User: Which surface of this Pasteurellaceae arginase does my 65-residue minibinder cover?

Target: MRSLQFINILSDIGAGKLGARQGVQQLWEKARVIYPHQRCTELSIDTVPTVYHNVKNEAKHIDKLTSFFQHQVVPSLTKLFQFPEFPIILSGDHSNAIGTLSALCNAYPNKRIGVLWIDAHSDLHTPYTTPSGNVHGMSLAAVSRQDNLLSSVRIPTSTIIEQWCKLKMLAPTSSGIRPEDIFFLGLRSYEEPELNLIEQFNIPYISAIQTRELGFKRVLNSIKHHFEAVDLLYVSFDVDALDASLIPTTGTPEPDGFTYAEIKEILDAVLTLPQLAVFEITEFNPTLVTNENYLTSIYTLLSYAIEKIQQKV

Starting binder: SHRMYTAAVRRLALNILENSDDDEDIEFALTLLELLKEGDFEGIIAAFAEYRERRRRRRRRRRRQ

Predicted complex (target, then binder):
């Protein structure tokens, strides 16, 4: 049985809609009843975030996010990832992966890190390409150090470019996430700049519909094969990988997603891989809908994931 | 700063010139370098827009085959 630690990242200012930090709190309140003796580290961003309205900003809150990752997330998690306890990350929005993945790179600078991104979105926008300015749509571009200038639609302010450069340098210069070591599972909503990067680096991606058409066994074997040369696997579950009808409690729900049973089947296959190093769940925003059944459903998936991780020897 | 932006665009253009055999890519890179010399940032954005449109046409032709 593998011992666990919980890492709770209370930041949701990378998303277009606030409230996902409450999702972290609610999931942790359920988990701590069952895991009262496990190490839990909680990192919280500034309690009064700047709110942007009707602003076409190239990277909303990037200065606050950069400071949070640089001074809190990266230093703390670099140490925590070297502990023997397996890290379960409860994250508000997906921008936090910029900090957590960079911390993993700092903890293991000579290890090749693969990323399984279970998500409706690729998060491969940059301040040069973003339609929304929401940093949670830029996470994998930041950690893979991709500006995507060939797809640029604007010149961001010099302050934004400076902060973007700081994000890209959170990991060691000789390290970082290689774009080709990413696999997108559930991807079904993206823009042309993101597709350009996916094609440039031949990044594998498959939607929920395509997974059903090809068969889960074949797709999950393809995932295993893709990561067989990496040393450490970061598995990130964005709850918007679920079909929109099942998860209205997320900022950007999308049709044609996975069912709960399908997510369990994915977790069965990927959380038993020998390279597994980190499991993250993110983008659960319970403030968007007054219905506690969604918390129960998402916690059931989290509890299922934890059970699979603990059964791994 | 725009200094960091111009450095990034210059690096992109020089990398294209060093590594590409495609005449359209080479012409695009030379255009970027001239626009940088003139400080014409609106021209740089227009050049990127034109490059994106060429890429879309190439993608459509491949899909039809």

Expert: It lies along a target loop bearing the hydrophobic Leu149, Leu150 and Ile155. Its first helix also reaches the target helix around Ile161, while arginines on its third helix face an acidic stretch containing Glu192 and Glu199. All the structures and binding outcomes discussed here are computational estimates, and none has been measured.

User: What does I45L+F48I do to the starting design?

Expert: Predicted affinity rises, and this design becomes the baseline, the one that further substitutions build on. Both positions are in the binder's third helix. Ile45 rests against target Arg154 and Ile155, whereas Leu45 lies along Ser152, Val153 and Arg154. Replacing Phe48 with the smaller isoleucine gives up target Leu149 but keeps Leu150. Nearby, binder Arg52 gains a hydrogen bond to the Leu150 backbone, though some contacts with the acidic stretch go. These aliphatic shapes may fit the loop better, but their separate contributions are unknown.

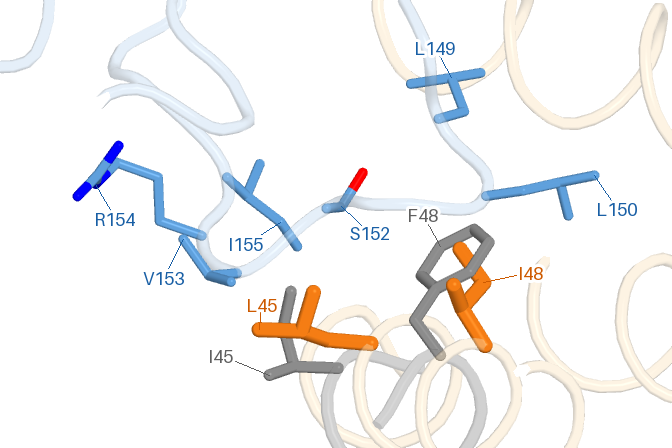
I45L+F48I beside target Leu149, Leu150 and Ser152 through Ile155, with old side chains gray, new ones orange and target residues blue. Only one of the repeated predictions is pictured each time, with dashes for its possible hydrogen bonds; the discussion ignores those that don't recur across predictions.

User: How about L45F+A46D on that baseline?

Expert: Predicted affinity falls, so neither is kept. Binder Phe45 retains the leucine's partners and adds target Ile155, while position 46 makes no lasting target contact as alanine or aspartate. The ring may fit awkwardly, or aspartate, a poorer helix former than alanine, may unsettle the third helix. This pair cannot distinguish the two.

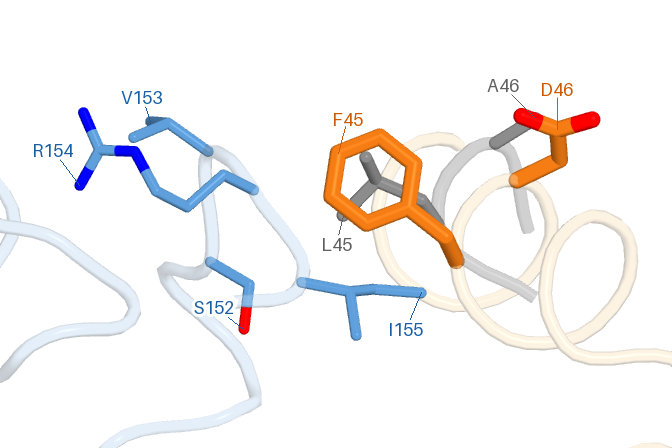
L45F+A46D with target Ser152, Val153, Arg154 and Ile155.

User: What happens with V9L?

Expert: There is a large fall in predicted affinity, and Val9 stays. Either side chain, in the binder's first helix, only grazes target Leu149. The differences appear nearby: binder His2 loses its hydrogen bond to the Pro156 backbone and trades Ser158 for Ile155, while binder Tyr5 trades Ile161 for Leu149. This suggests that the longer leucine nudges the start of the binder out of place.

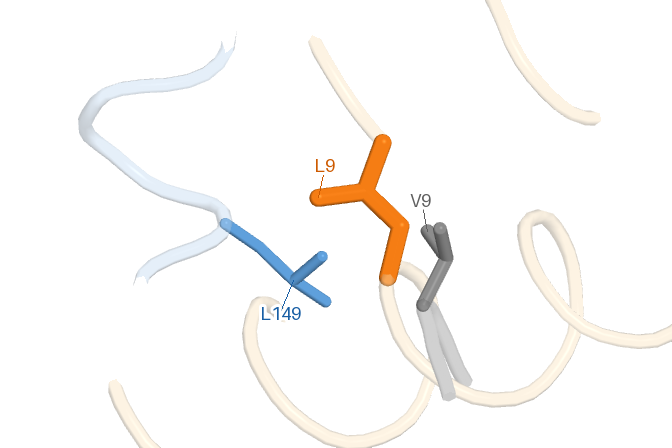
V9L beside target Leu149.

User: And A8N, next door?

Expert: Predicted affinity falls, leaving the baseline unchanged. Binder Ala8 brushes target Asp147 and Leu149. Asparagine adds only a glancing contact with Tyr128, and binder His2 loses Ser158. A polar amide may cost something to shield from water here without finding a good hydrogen-bond partner, and asparagine is also less at home in a helix.

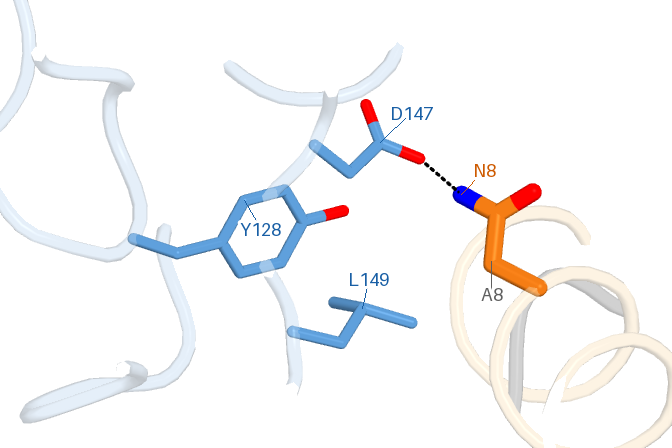
A8N near target Tyr128, Asp147 and Leu149.

User: What comes of L45D+R52Y?

Expert: Predicted affinity falls sharply, and the pair is dropped. In the baseline, binder Leu45 lies against the target loop, while Arg52 touches Ser151 and hydrogen-bonds to the backbone of Leu150 and Ser152. The new design cannot be placed reliably on the target, so its contacts are unknown. Putting a charge at a packing position and removing arginine's hydrogen-bond donors are both plausible costs.

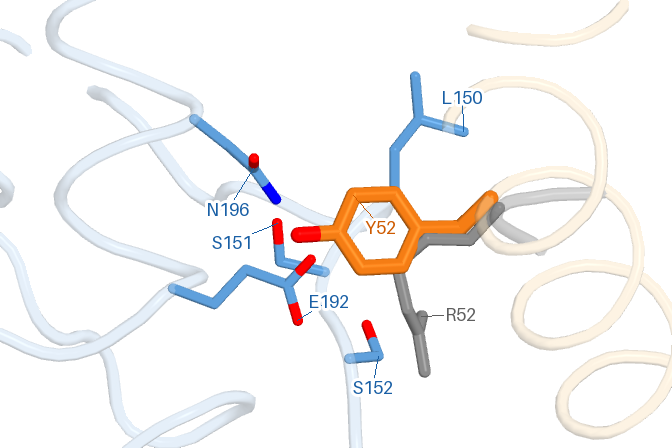
R52Y, with the variant laid onto the earlier design's pose, near target Leu150, Ser151, Ser152, Glu192 and Asn196.

User: What about F28A?

Expert: It brings a steep fall in predicted affinity, so Phe28 remains. That ring reaches from the binder's second helix to target Leu150, and alanine has no steady hold on the target. Binder His2 also loses Ser158. The likely cost is less hydrophobic cover for Leu150, and perhaps less support for the binder's own fold.

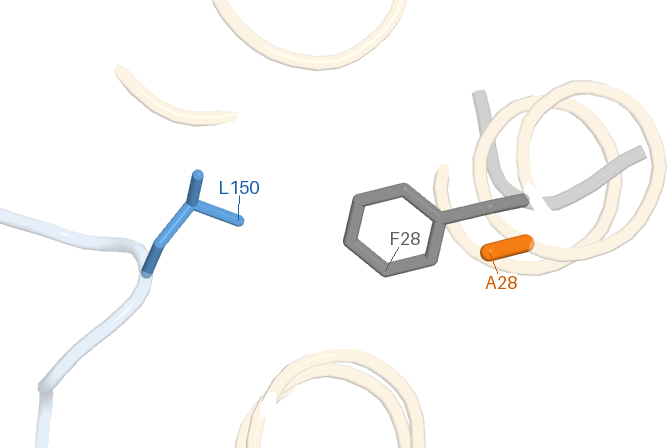
F28A beside target Leu150.

User: How does H2I+R52W fare?

Expert: Predicted affinity falls a long way, and the baseline stands. No dependable bound arrangement emerges, so only the old contacts offer clues. His2, in the binder's opening loop, hydrogen-bonds to the backbone of target Pro156, which an isoleucine side chain cannot do. Rigid tryptophan is unlikely to reproduce the bonds from binder Arg52 to the target loop. Either or both could be responsible.

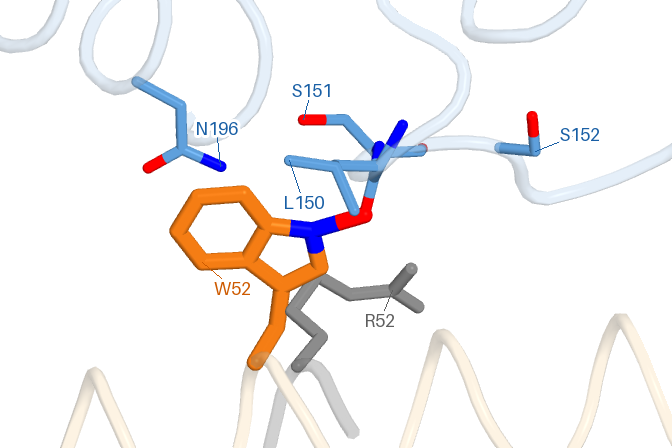
R52W near target Leu150, Ser151, Ser152 and Asn196.

User: What does S1G do?

Expert: Predicted affinity holds about level, and Ser1 is retained. At the binder's very tip, serine only skims target Ser158, and glycine skims Ser158 and Ile161. So peripheral a side chain appears to contribute little.

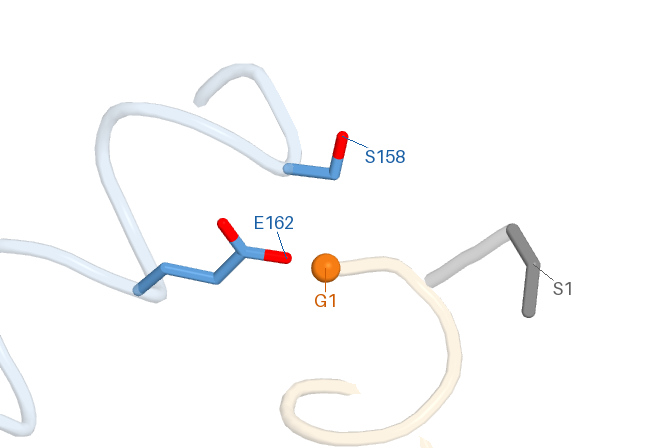
S1G, with the old binder laid onto the new pose, near target Ser158 and Glu162.

User: And L12V+R56K?

Expert: Predicted affinity rises, and both substitutions join the baseline. In the binder's first helix, Val12 keeps the leucine's contacts with target Leu149 and Leu150 using less bulk. In the third, Lys56 preserves the arginine's salt bridge to target Glu192 and also packs against it. Binder Arg52 exchanges its bond to the Leu150 backbone for a salt bridge with Glu192, and Leu45 shifts toward target Ile155. Better charge pairing or an easier fit over the leucines could explain the gain, but neither substitution can be credited alone.

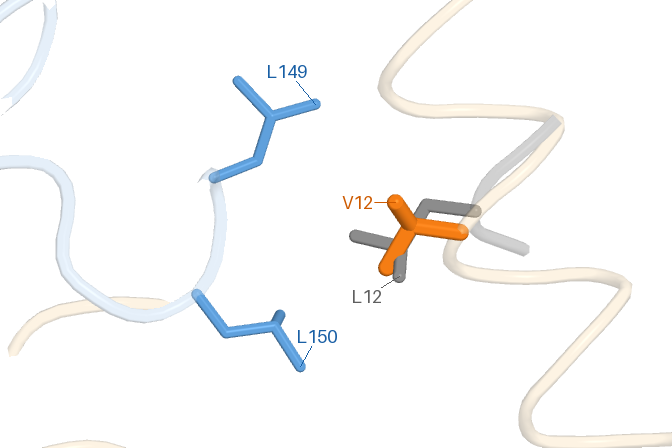
L12V beside target Leu149 and Leu150.

User: What is the effect of M4D?

Expert: Predicted affinity falls, so Met4 stays. From the binder's first helix, methionine spans target Ile161, Glu162 and Cys165, whereas aspartate reaches only Cys165. It offers less nonpolar surface, and its negative charge is probably unwelcome beside Glu162.

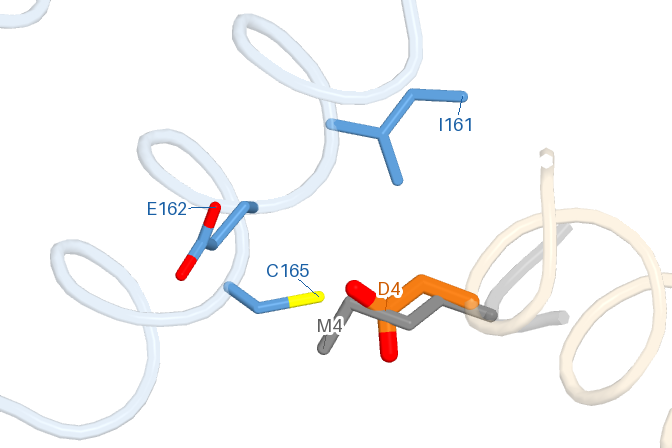
M4D with target Ile161, Glu162 and Cys165.

User: How about V12M+I48Y?

Expert: The fall in predicted affinity is large, and neither carries forward. Binder Met12 still meets target Leu149 and Leu150, and Tyr48 adds Leu149 to the isoleucine's partners. Farther along the third helix, however, Arg52 loses its salt bridge to target Glu192, Arg55 loses Asn196 and Arg59 loses Leu195. Extra bulk around the target leucines may lever that helix away from the acidic stretch.

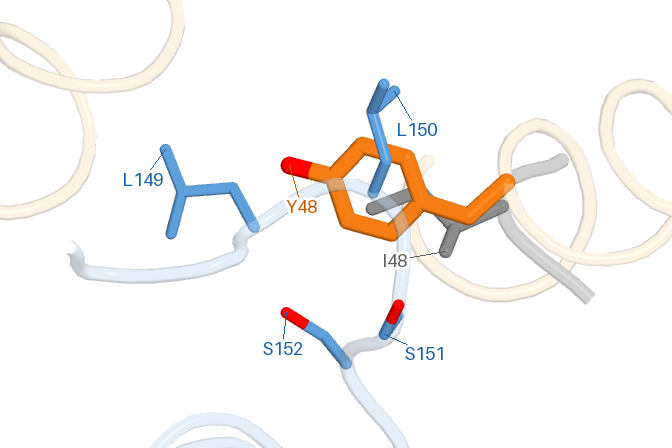
I48Y beside target Leu149, Leu150, Ser151 and Ser152.

User: What does L45F do by itself?

Expert: Predicted affinity falls, and Leu45 is kept. The binder's leucine contacts target Arg154 and Ile155. Phenylalanine adds Ser152 and Val153, while binder Ile48 loses Ser152. The ring is therefore unfavorable here even without A46D, perhaps because its flat, rigid shape suits the loop poorly despite touching more of it.

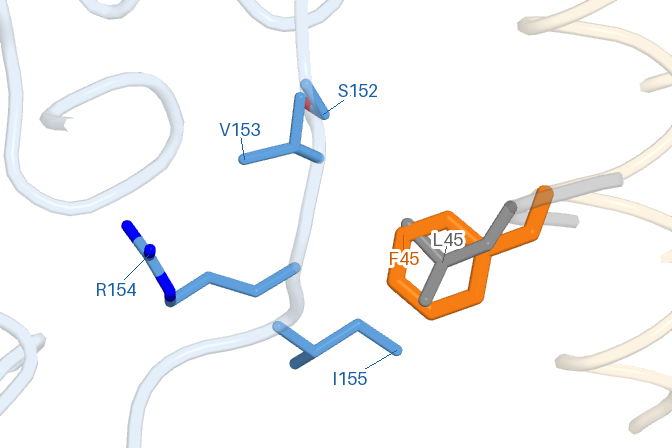
L45F against target Ser152, Val153, Arg154 and Ile155.

User: What happens with Y51K+R52S?

Expert: Predicted affinity falls heavily, so the baseline holds. In the binder's third helix, Tyr51 leans on target Leu150, but lysine finds no stable partner. Binder Arg52 touches target Ser151 and pairs with Glu192, whereas the short serine merely brushes Asn196. Hydrophobic cover and a salt bridge vanish together, and either loss may matter.

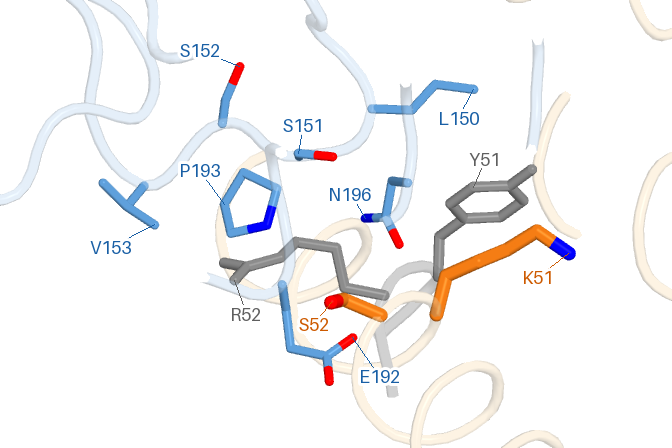
Y51K+R52S near target Leu150, Ser151, Glu192 and Asn196.

User: And H2Y?

Expert: Predicted affinity rises, making this the new baseline. Like histidine, binder Tyr2 hydrogen-bonds to the backbone of target Pro156. It also bonds to the Ser158 backbone and nestles against Ile155, Thr157, Ser158 and Ile161, although binder Met4 gives up Ile161. A larger ring with a polar tip seems well matched to this junction of loop and helix, which offers both nonpolar side chains and accessible backbone.

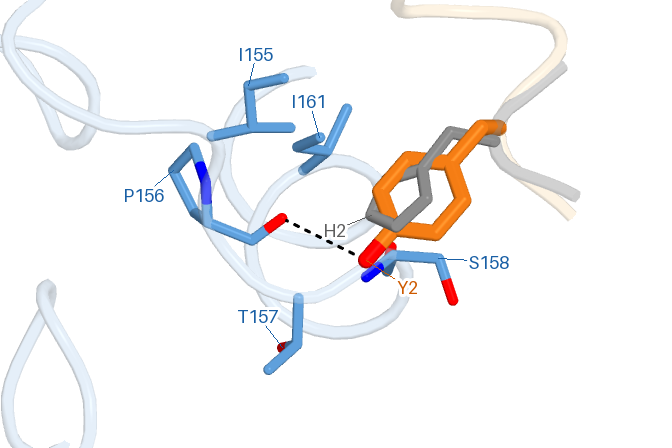
H2Y with target Ile155, Pro156, Thr157, Ser158 and Ile161.

User: With Tyr2 in place, how does L45F fare?

Expert: Again predicted affinity falls, and leucine stays. The ring adds target Ser152 and Val153 as before, but this time binder Phe41 loses Ile155. The contacts show no shared cause, yet the preference for leucine persists across baselines.

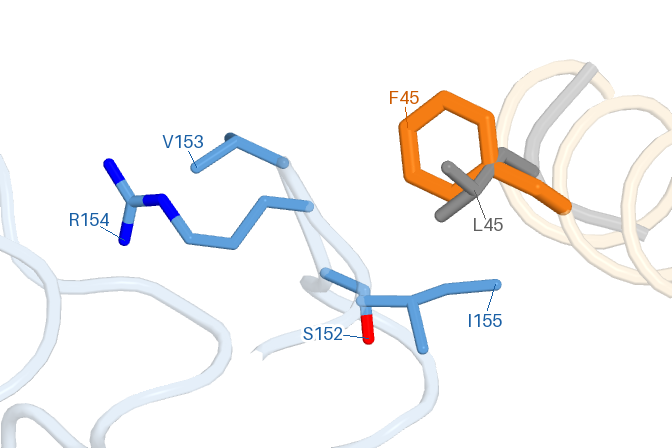
L45F beside target Ser152 through Ile155.

User: What about Y5L+F41Y?

Expert: Predicted affinity falls steeply, and both are discarded. In the binder's first helix, Leu5 keeps the tyrosine's contacts with target Tyr128 and Ile155 and adds Ile161. In the third, Tyr41 only grazes Ile155, where phenylalanine sits against it. Binder Tyr2 also loses its bond to the Ser158 backbone, and Arg52 its salt bridge to Glu192. Repacking around Ile155 may disturb the wider interface, though the blame cannot be divided between the substitutions.

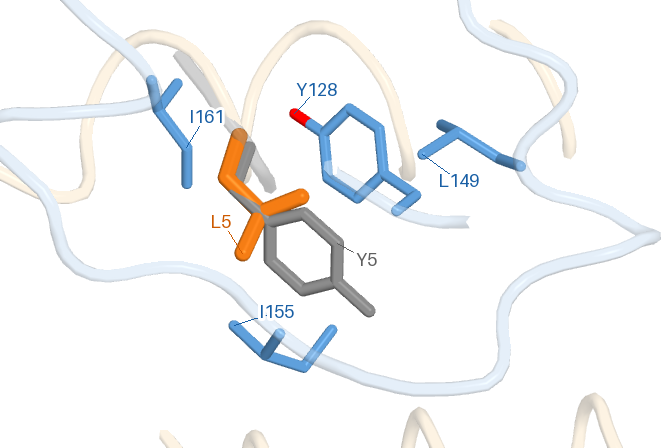
Y5L near target Tyr128, Leu149, Ile155 and Ile161.

User: Which design comes out best overall?

Expert: The one carrying H2Y+L12V+I45L+F48I+R56K. Its predicted affinity is far above that of the starting design, and its interface is modelled with confidence.

Final binder: SYRMYTAAVRRVALNILENSDDDEDIEFALTLLELLKEGDFEGILAAIAEYRERRKRRRRRRRRQ

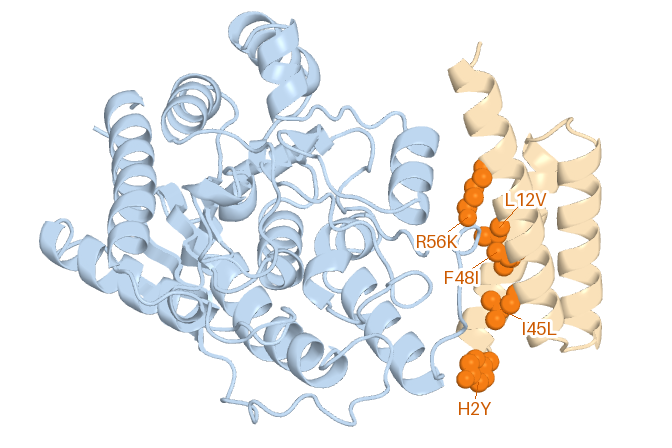
The whole final complex, with the target pale blue, the binder pale orange and the side chains that differ from the start as orange spheres.

User: So what does this target want from a binder?

Expert: The predictions favor well-fitted hydrophobic cover for the target loop. Binder Val12, Ile16, Phe28, Ile48 and Tyr51 surround target Leu150, while binder Tyr5, Phe41 and Leu45 gather around Ile155. The ring at 28 is worth keeping, whereas moderate aliphatic side chains appear to suit 12, 45 and 48.

On one flank, the predictions favor tyrosine at binder position 2, combining packing with hydrogen bonds to the target backbone, and a long nonpolar side chain at 4. On the other, the favored design uses long, positive side chains: binder Arg52 and Lys56 pair with target Glu192, and Arg59 and Arg62 with Glu199.

They disfavor aspartate at binder position 4, asparagine at 8, leucine at 9, alanine at 28 and phenylalanine at 45. Every design replacing Arg52 also has much lower predicted affinity, although each carries a second substitution. Above all, avoid adding bulk merely to touch more of the loop, since the predictions favor side chains that fit while leaving the surrounding interface in place.